# Substitutions in a nanobody against a LytTR family protein

The target is a LytTR family DNA-binding domain-containing protein from Lactobacillus delbrueckii, possibly just one domain of it.

Target sequence: MGDQSCIYTADQKVISSEPLKYWEKQLDSALFGRVSRQYIVAYQHISDLKHNQLYLAGLKQPIQLPRRQVKAVEAAWLDYLRFYAQPL

Starting nanobody: QVQLVESGGGLVQAGGSLRLSCAASGSIERIYEMGWYRQAPGKQRELVAAITSLDSIEYADSVKGRFTISRDNAKNTVYLQMNSLKPGDTAVYYCNLIAKVRDRNLNYWGQGTQVTVSS

Numbering runs sequentially along each chain, not by an antibody scheme. All structures and outcomes here are computed predictions about the interface, not measurements.

In the starting design, CDR1 lies across the target's strand residue Asp48 and helix residues Trp77 and Leu78. CDR2 meets target Glu74, while CDR3 covers target Leu81 and reaches the C-terminal tail. Binder Glu33 and Glu58 form salt bridges with target Arg82. Each variant is made from and compared with the reference, the best design so far.

## S53N, K100M and N107D

Binder Ser53 grazes target Glu74, while binder Lys100 and Asn107 hydrogen-bond to the target backbone. What happens when all three change?

The variant scores far below the starting design. It cannot be placed reliably on the target, so contacts offer no explanation.

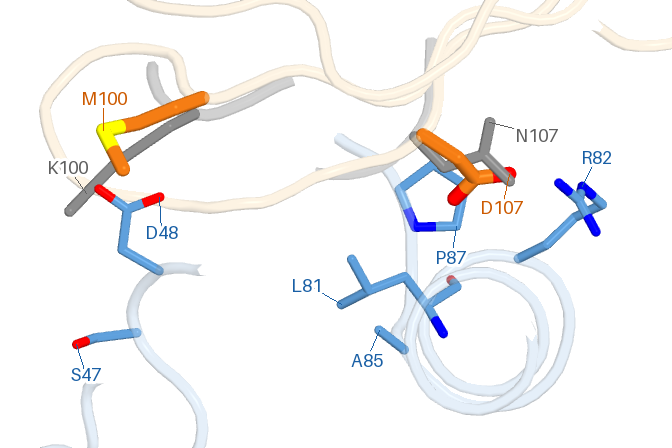
N107D and K100M near target Ser47, Arg82 and Ala85, with old side chains gray, new ones orange and target residues blue. Only one of the repeated predictions is pictured each time, with dashes for its possible hydrogen bonds; the discussion ignores those that don't recur across predictions.

## Y32W, I98L and L106F

Binder Tyr32 touches target Asp48 and Trp77, binder Ile98 rests on the helix, and binder Leu106 skims the tail. How do these replacements fare?

They are expected to help, and become the reference. Tryptophan loses a hydrogen bond but adds target Leu78 and Leu81, while phenylalanine meets target Gln86. Broader packing may explain the shared gain.

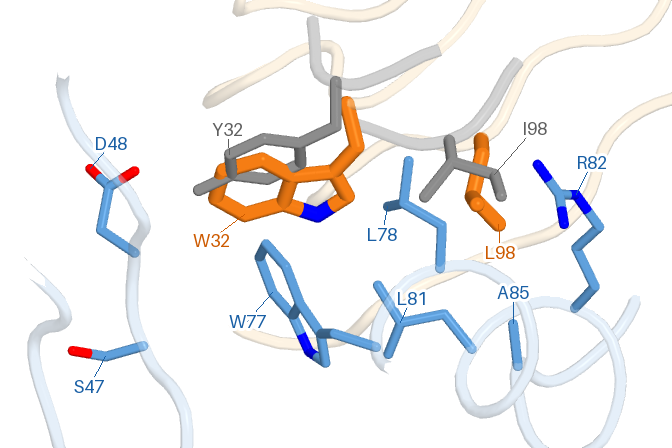
Y32W and I98L with target Asp48, Trp77 and Leu81.

## T52S, L98I, K100R and F106A

The old residues touch target Glu74, Leu81, Ser47 (faintly) and Gln86, respectively. What does exchanging them do?

It gives a better predicted binder, which is carried forward. Serine keeps the hydrogen bond to target Glu74, arginine lies against target Ser47, and binder Val101, Arg102 and Ala106 gather on target Leu88. The small alanine may make room for the tail, though its effect is not isolated.

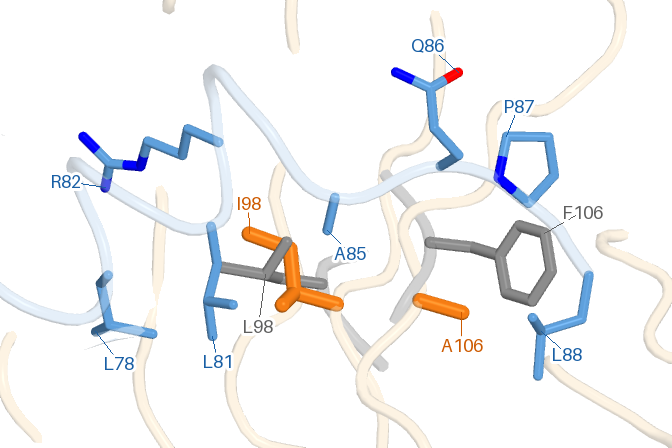
L98I and F106A with target Leu81, Gln86 and Leu88.

## A50N, S52R and S56E

Binder Ala50 brushes target Arg82, and both serines hydrogen-bond to target Glu74. Do longer polar side chains suit these sites?

The calculation disfavors them. Glutamate gains a salt bridge to target Lys71, but both serine bonds and binder Glu58's salt bridge vanish, probably a net loss.

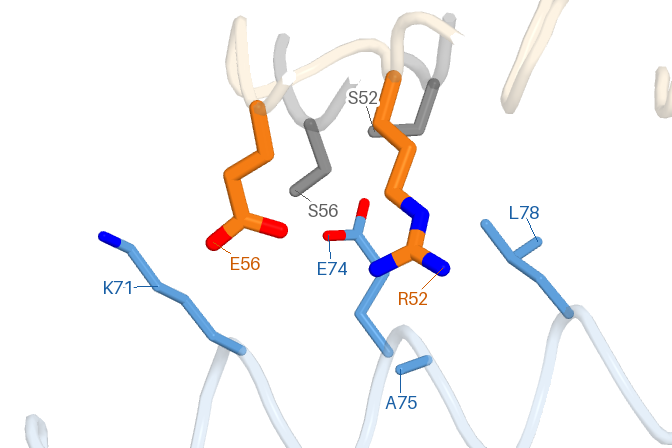
S52R and S56E with target Lys71, Glu74 and Leu78.

## W32Y, R100K, N105H and A106D

The outgoing residues contact target Trp77, Ser47, Leu81 and Leu88, respectively. How does this combination compare?

It is a much poorer predicted binder. Hydrogen bonds form to target Ser47 and Asp48, but binder positions 101, 102 and 106 release target Leu88, suggesting that tail packing matters.

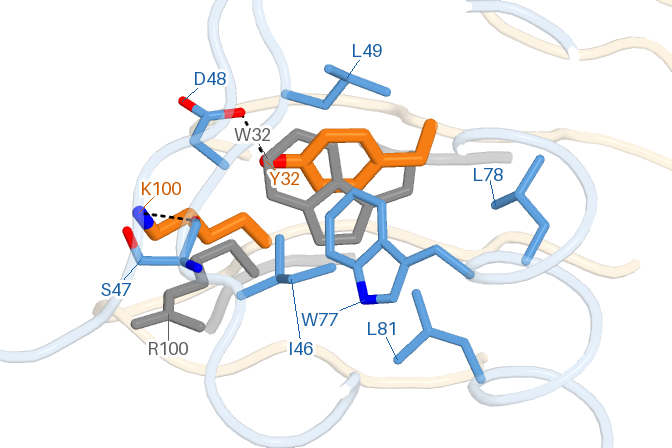
W32Y and R100K with target Ser47, Asp48 and Trp77.

## R100Q, A106S and Y108F

Binder Arg100 touches target Ser47, while binder Ala106 and Tyr108 hold the tail. What follows from these modest chemical changes?

They are expected to hurt considerably. Glutamine and serine make little contact, and phenylalanine touches target Leu88 without tyrosine's hydrogen bond to its backbone. A looser CDR3 is a plausible cause.

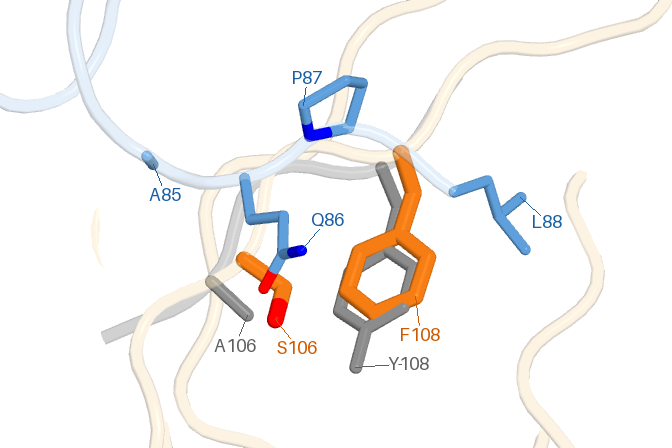
A106S and Y108F with target Pro87 and Leu88.

## W32H

Binder Trp32 lies against target Ser47, Asp48 and Trp77. What does a smaller, more polar ring do here?

It scores above the reference and replaces it. Histidine still touches target Asp48 and Trp77 and hydrogen-bonds to the backbone of target Ser47, while binder Arg30 settles against target Asp48 and Lys50. This substitution alone earns the credit, probably because a compact ring fits this partly polar edge.

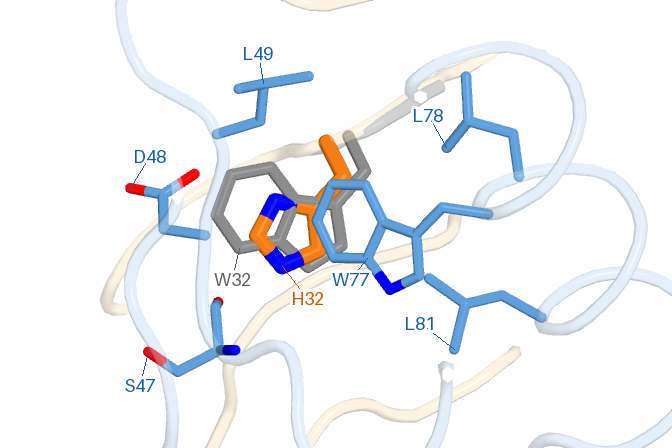
W32H with target Ser47, Asp48 and Trp77.

## E33S, V101I, A106P and Y108A

Binder Glu33 pairs with target Arg82, and the other three touch target Leu88. What if both patches change?

The variant is strongly disfavored. The nanobody shifts, serine bonds to target Asp28, and the three CDR3 positions leave the tail. Removing two anchors together may allow the move.

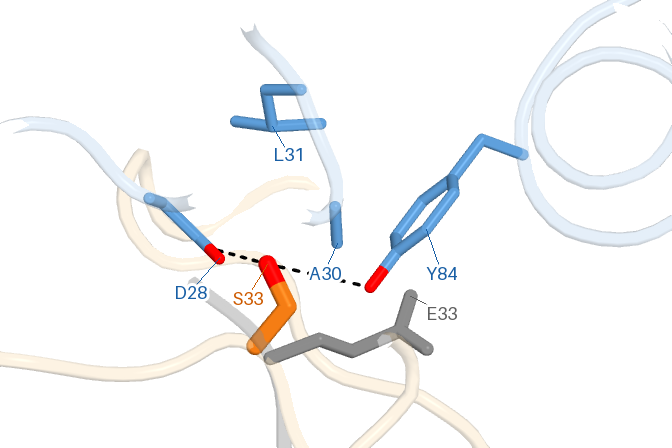
E33S near target Asp28, with the old binder laid onto the new pose.

## R30D, A50Y, E58Q and R104Y

Binder Arg30 and Glu58 pair with target Asp48 and Arg82. Binder Ala50 grazes the latter, and binder Arg104 touches target Leu88. How does rearranging the charges turn out?

It scores far lower. Aspartate pairs with target Lys50 but sits near the negative target Asp48. Although binder Tyr50 bonds to target Arg82, glutamine disengages and much tail packing disappears. Repulsion and these losses may both contribute.

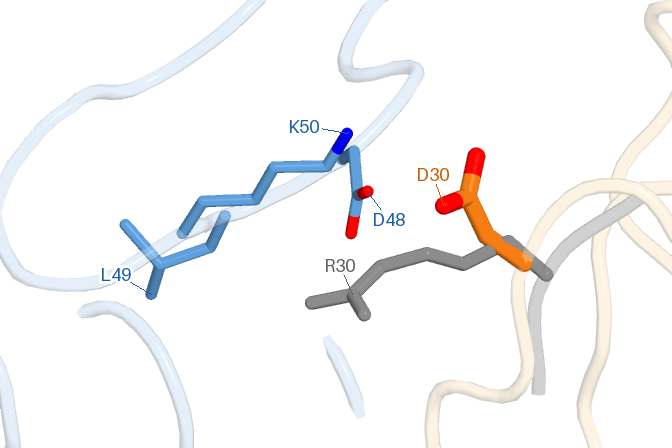
R30D with target Asp48 and Lys50.

## E33H, V101I and Y108R

Binder Glu33 bridges to target Arg82, and binder Val101 and Tyr108 meet target Leu88. What is predicted for their replacements?

They are expected to hurt badly. Each keeps some packing, but both salt bridges to target Arg82 and the tyrosine's hydrogen bond are gone. Packing apparently cannot make up for them.

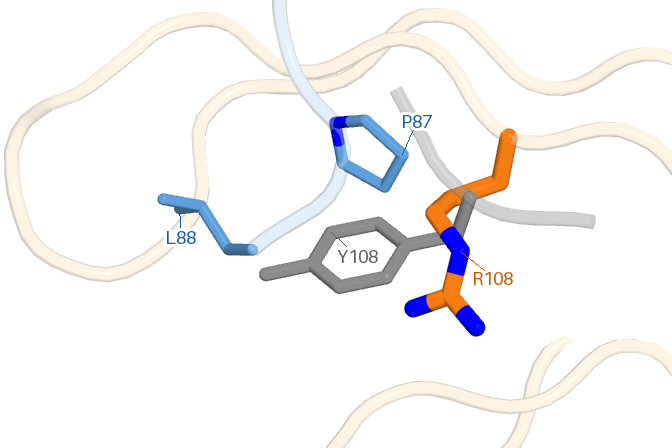
Y108R with target Pro87 and Leu88.

## L54I, I98V and N107W

Binder Leu54 spans target Leu49 and Glu74, binder Ile98 covers target Leu81 and Arg82, and binder Asn107 bonds to the backbone where the helix ends. Do these hydrophobic alternatives fit?

They make a far poorer predicted binder. Isoleucine and valine reach less of the target, and tryptophan packs without asparagine's hydrogen bonds, which may be what positions CDR3.

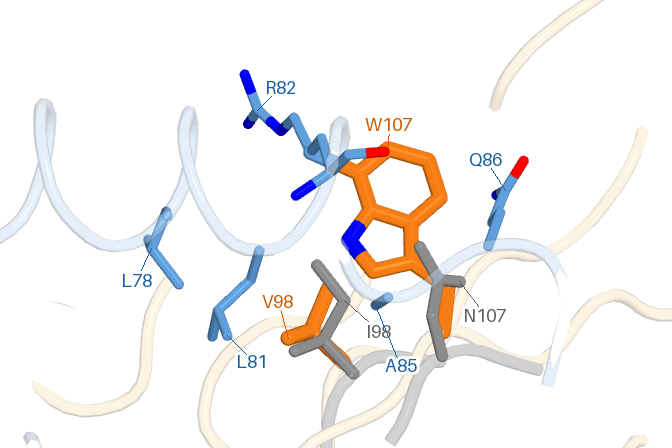
N107W and I98V with target Leu81, Arg82 and Gln86.

## L54H

Binder Leu54 touches target Leu49 and Glu74, and its backbone bonds to target Lys71. How does histidine compare?

It scores below leucine. New hydrogen bonds reach target His51 and Glu74, but the one to target Lys71 is lost. Burying a polar ring beside target Leu49 may cost more than the bonds return.

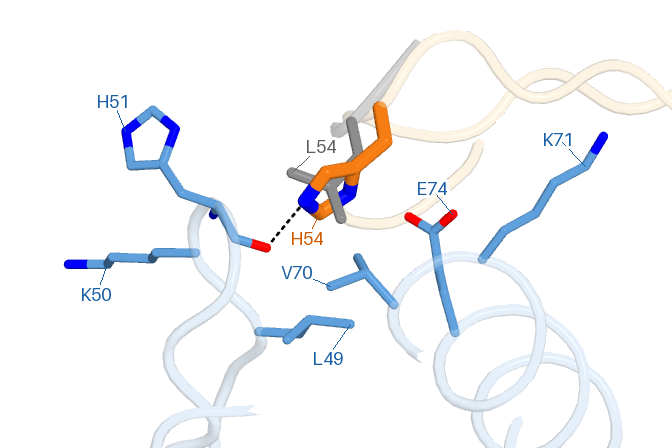
L54H with target Leu49, His51 and Glu74.

## R30Y, R100Y and N105Y

Binder Arg30, Arg100 and Asn105 engage target Asp48, Ser47 and Ile46, respectively. What do three tyrosines do along this stretch?

The calculation heavily disfavors them. No dependable binding arrangement emerges, leaving the cause unclear.

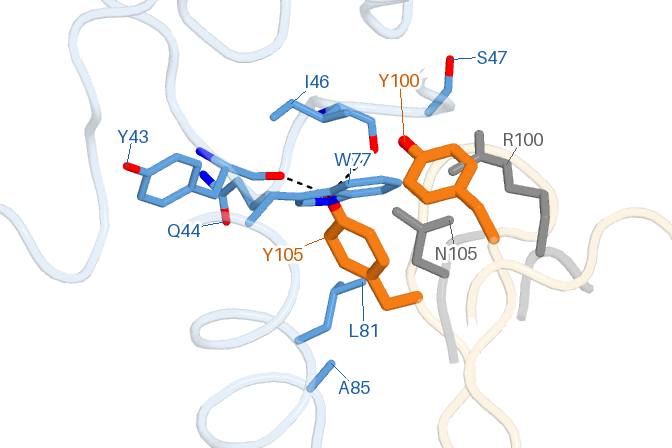
N105Y and R100Y with target Ile46, Ser47 and Leu81.

## R30Y, V101M, N105V and N107M

Binder Arg30 pairs with target Asp48, binder Val101 touches the tail, and both asparagines bond to the target backbone. What comes of a less polar surface?

The variant falls far below the reference. The nanobody moves, valine meets target Asp48 and Trp77, and the other new residues make little contact. Losing the asparagines' directional bonds may contribute.

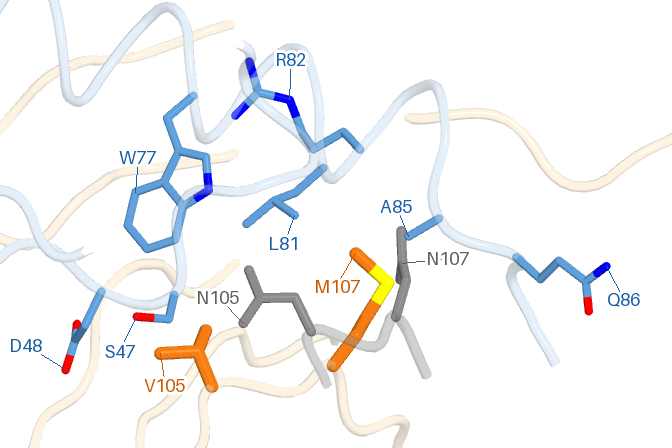
N107M and N105V with target Trp77, Leu81 and Arg82.

## H32Y, R100K and A106Q

Binder His32 and Arg100 contact target Ser47, and binder Ala106 sits against target Leu88. What is the effect of replacing them?

The result is a much poorer predicted binder. Tyrosine reproduces histidine's contacts, but lysine only skims the target, and packing and hydrogen bonds to the tail are lost. The two CDR3 substitutions seem the likelier cause.

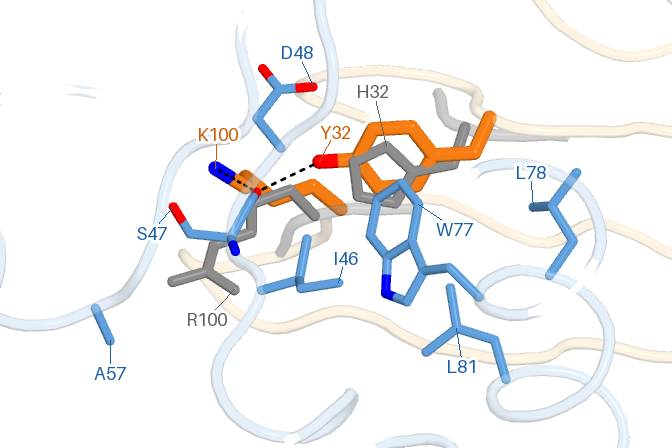
H32Y and R100K with target Ser47, Asp48 and Trp77.

## R30Y, S52A and S53R

Binder Arg30 pairs with target Asp48, binder Ser52 bonds to target Glu74, and binder Ser53 brushes target Leu49. What happens when arginine moves to CDR2?

This set is strongly disfavored. The new arginine does bridge to target Asp48, but near the positive target Lys50, and alanine cannot keep serine's bond. Either could be costly.

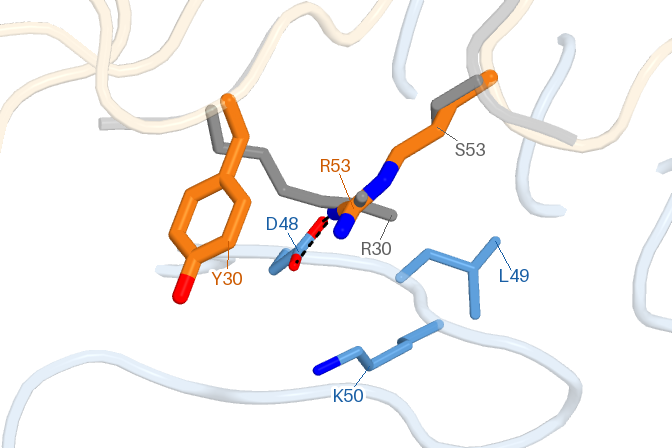
R30Y and S53R with target Asp48 and Lys50.

## H32Y, L54F, S56R and R102S

The old residues contact target Ser47, Leu49, Glu74 and Leu88, respectively. How does changing all three loops fare?

It is expected to hurt greatly. Tyrosine bonds to target Asp48, and phenylalanine and arginine lie on the helix, but all four of those original contacts go. The damage is probably shared.

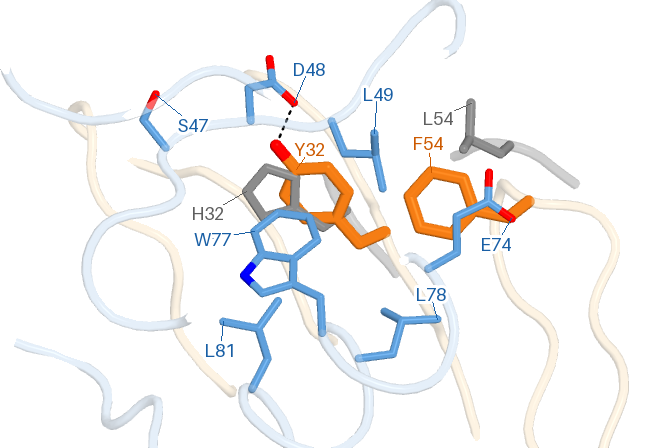
L54F and H32Y with target Asp48, Leu49 and Glu74.

## R30P, H32K, S56K and Y108V

Binder Arg30 and His32 touch target Asp48, binder Ser56 bonds to target Lys71 and Glu74, and binder Tyr108 holds the tail. Where does this variant land?

It scores far below the reference. Its placement is too uncertain to single out a cause.

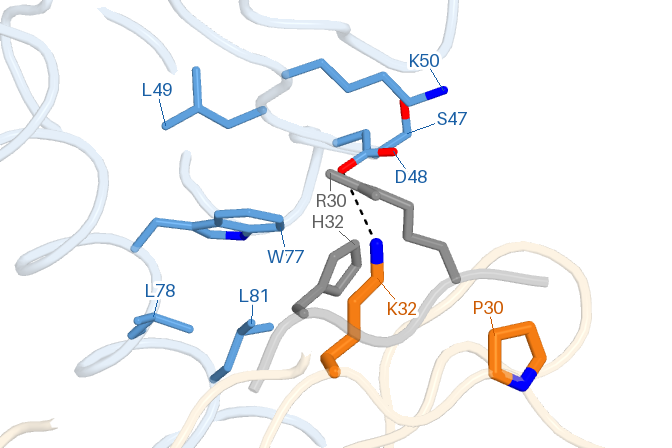
H32K and R30P with target Asp48, Lys50 and Trp77.

## S53A

Binder Ser53 makes only glancing contact with target Leu49. Does its hydroxyl matter?

The variant scores about the same, and the reference stays. Alanine merely grazes target Glu74, and new hydrogen bonds from binder Arg30 and Leu54 bring no clear gain. The hydroxyl appears dispensable.

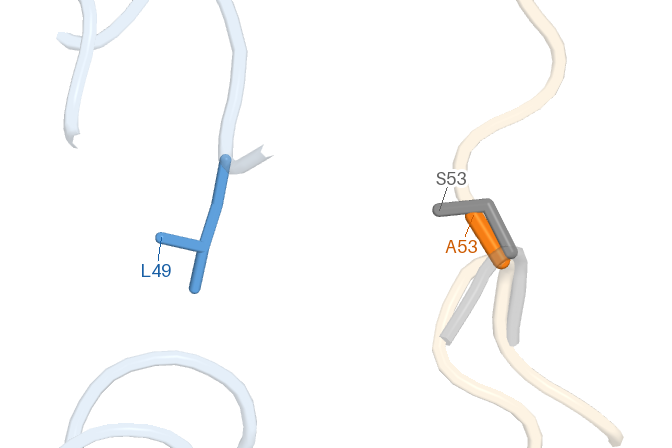
S53A with target Leu49.

## The final design and what the target wants

The best design is the W32H variant, a far better predicted binder than the start. Its net substitutions are Y32H, T52S, K100R and L106A.

Final sequence: QVQLVESGGGLVQAGGSLRLSCAASGSIERIHEMGWYRQAPGKQRELVAAISSLDSIEYADSVKGRFTISRDNAKNTVYLQMNSLKPGDTAVYYCNLIARVRDRNANYWGQGTQVTVSS

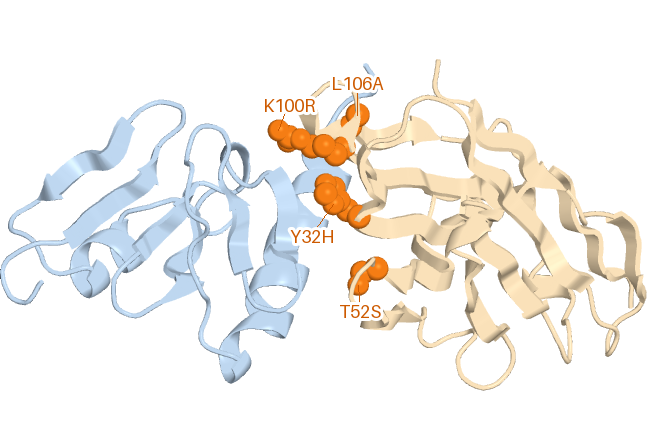
The final complex, with the target pale blue, the binder pale orange and side chains that differ from the start as orange spheres.

Around target Ser47 and Asp48, the predictions favor arginine at binder positions 30 and 100 and a compact, hydrogen-bonding histidine at 32. Along the helix, they favor small hydroxyl groups at binder 52 and 56 for target Glu74, leucine at binder 54 reaching across to target Leu49, and acidic residues at binder 33 and 58 for target Arg82. An aliphatic side chain such as binder Ile98 covers target Leu81.

Binder Asn105 and Asn107 supply hydrogen bonds to the target backbone. At the tail, the favored arrangement has a small binder Ala106, with binder Val101, Arg102, Arg104 and Tyr108 around target Leu88.

The calculation disfavors variants that release the tail, replace those asparagines with hydrophobic residues, or gain a salt bridge beside a like charge. Only binder positions 32, 53 and 54 are tested alone, so the other preferences are inferred from combined substitutions.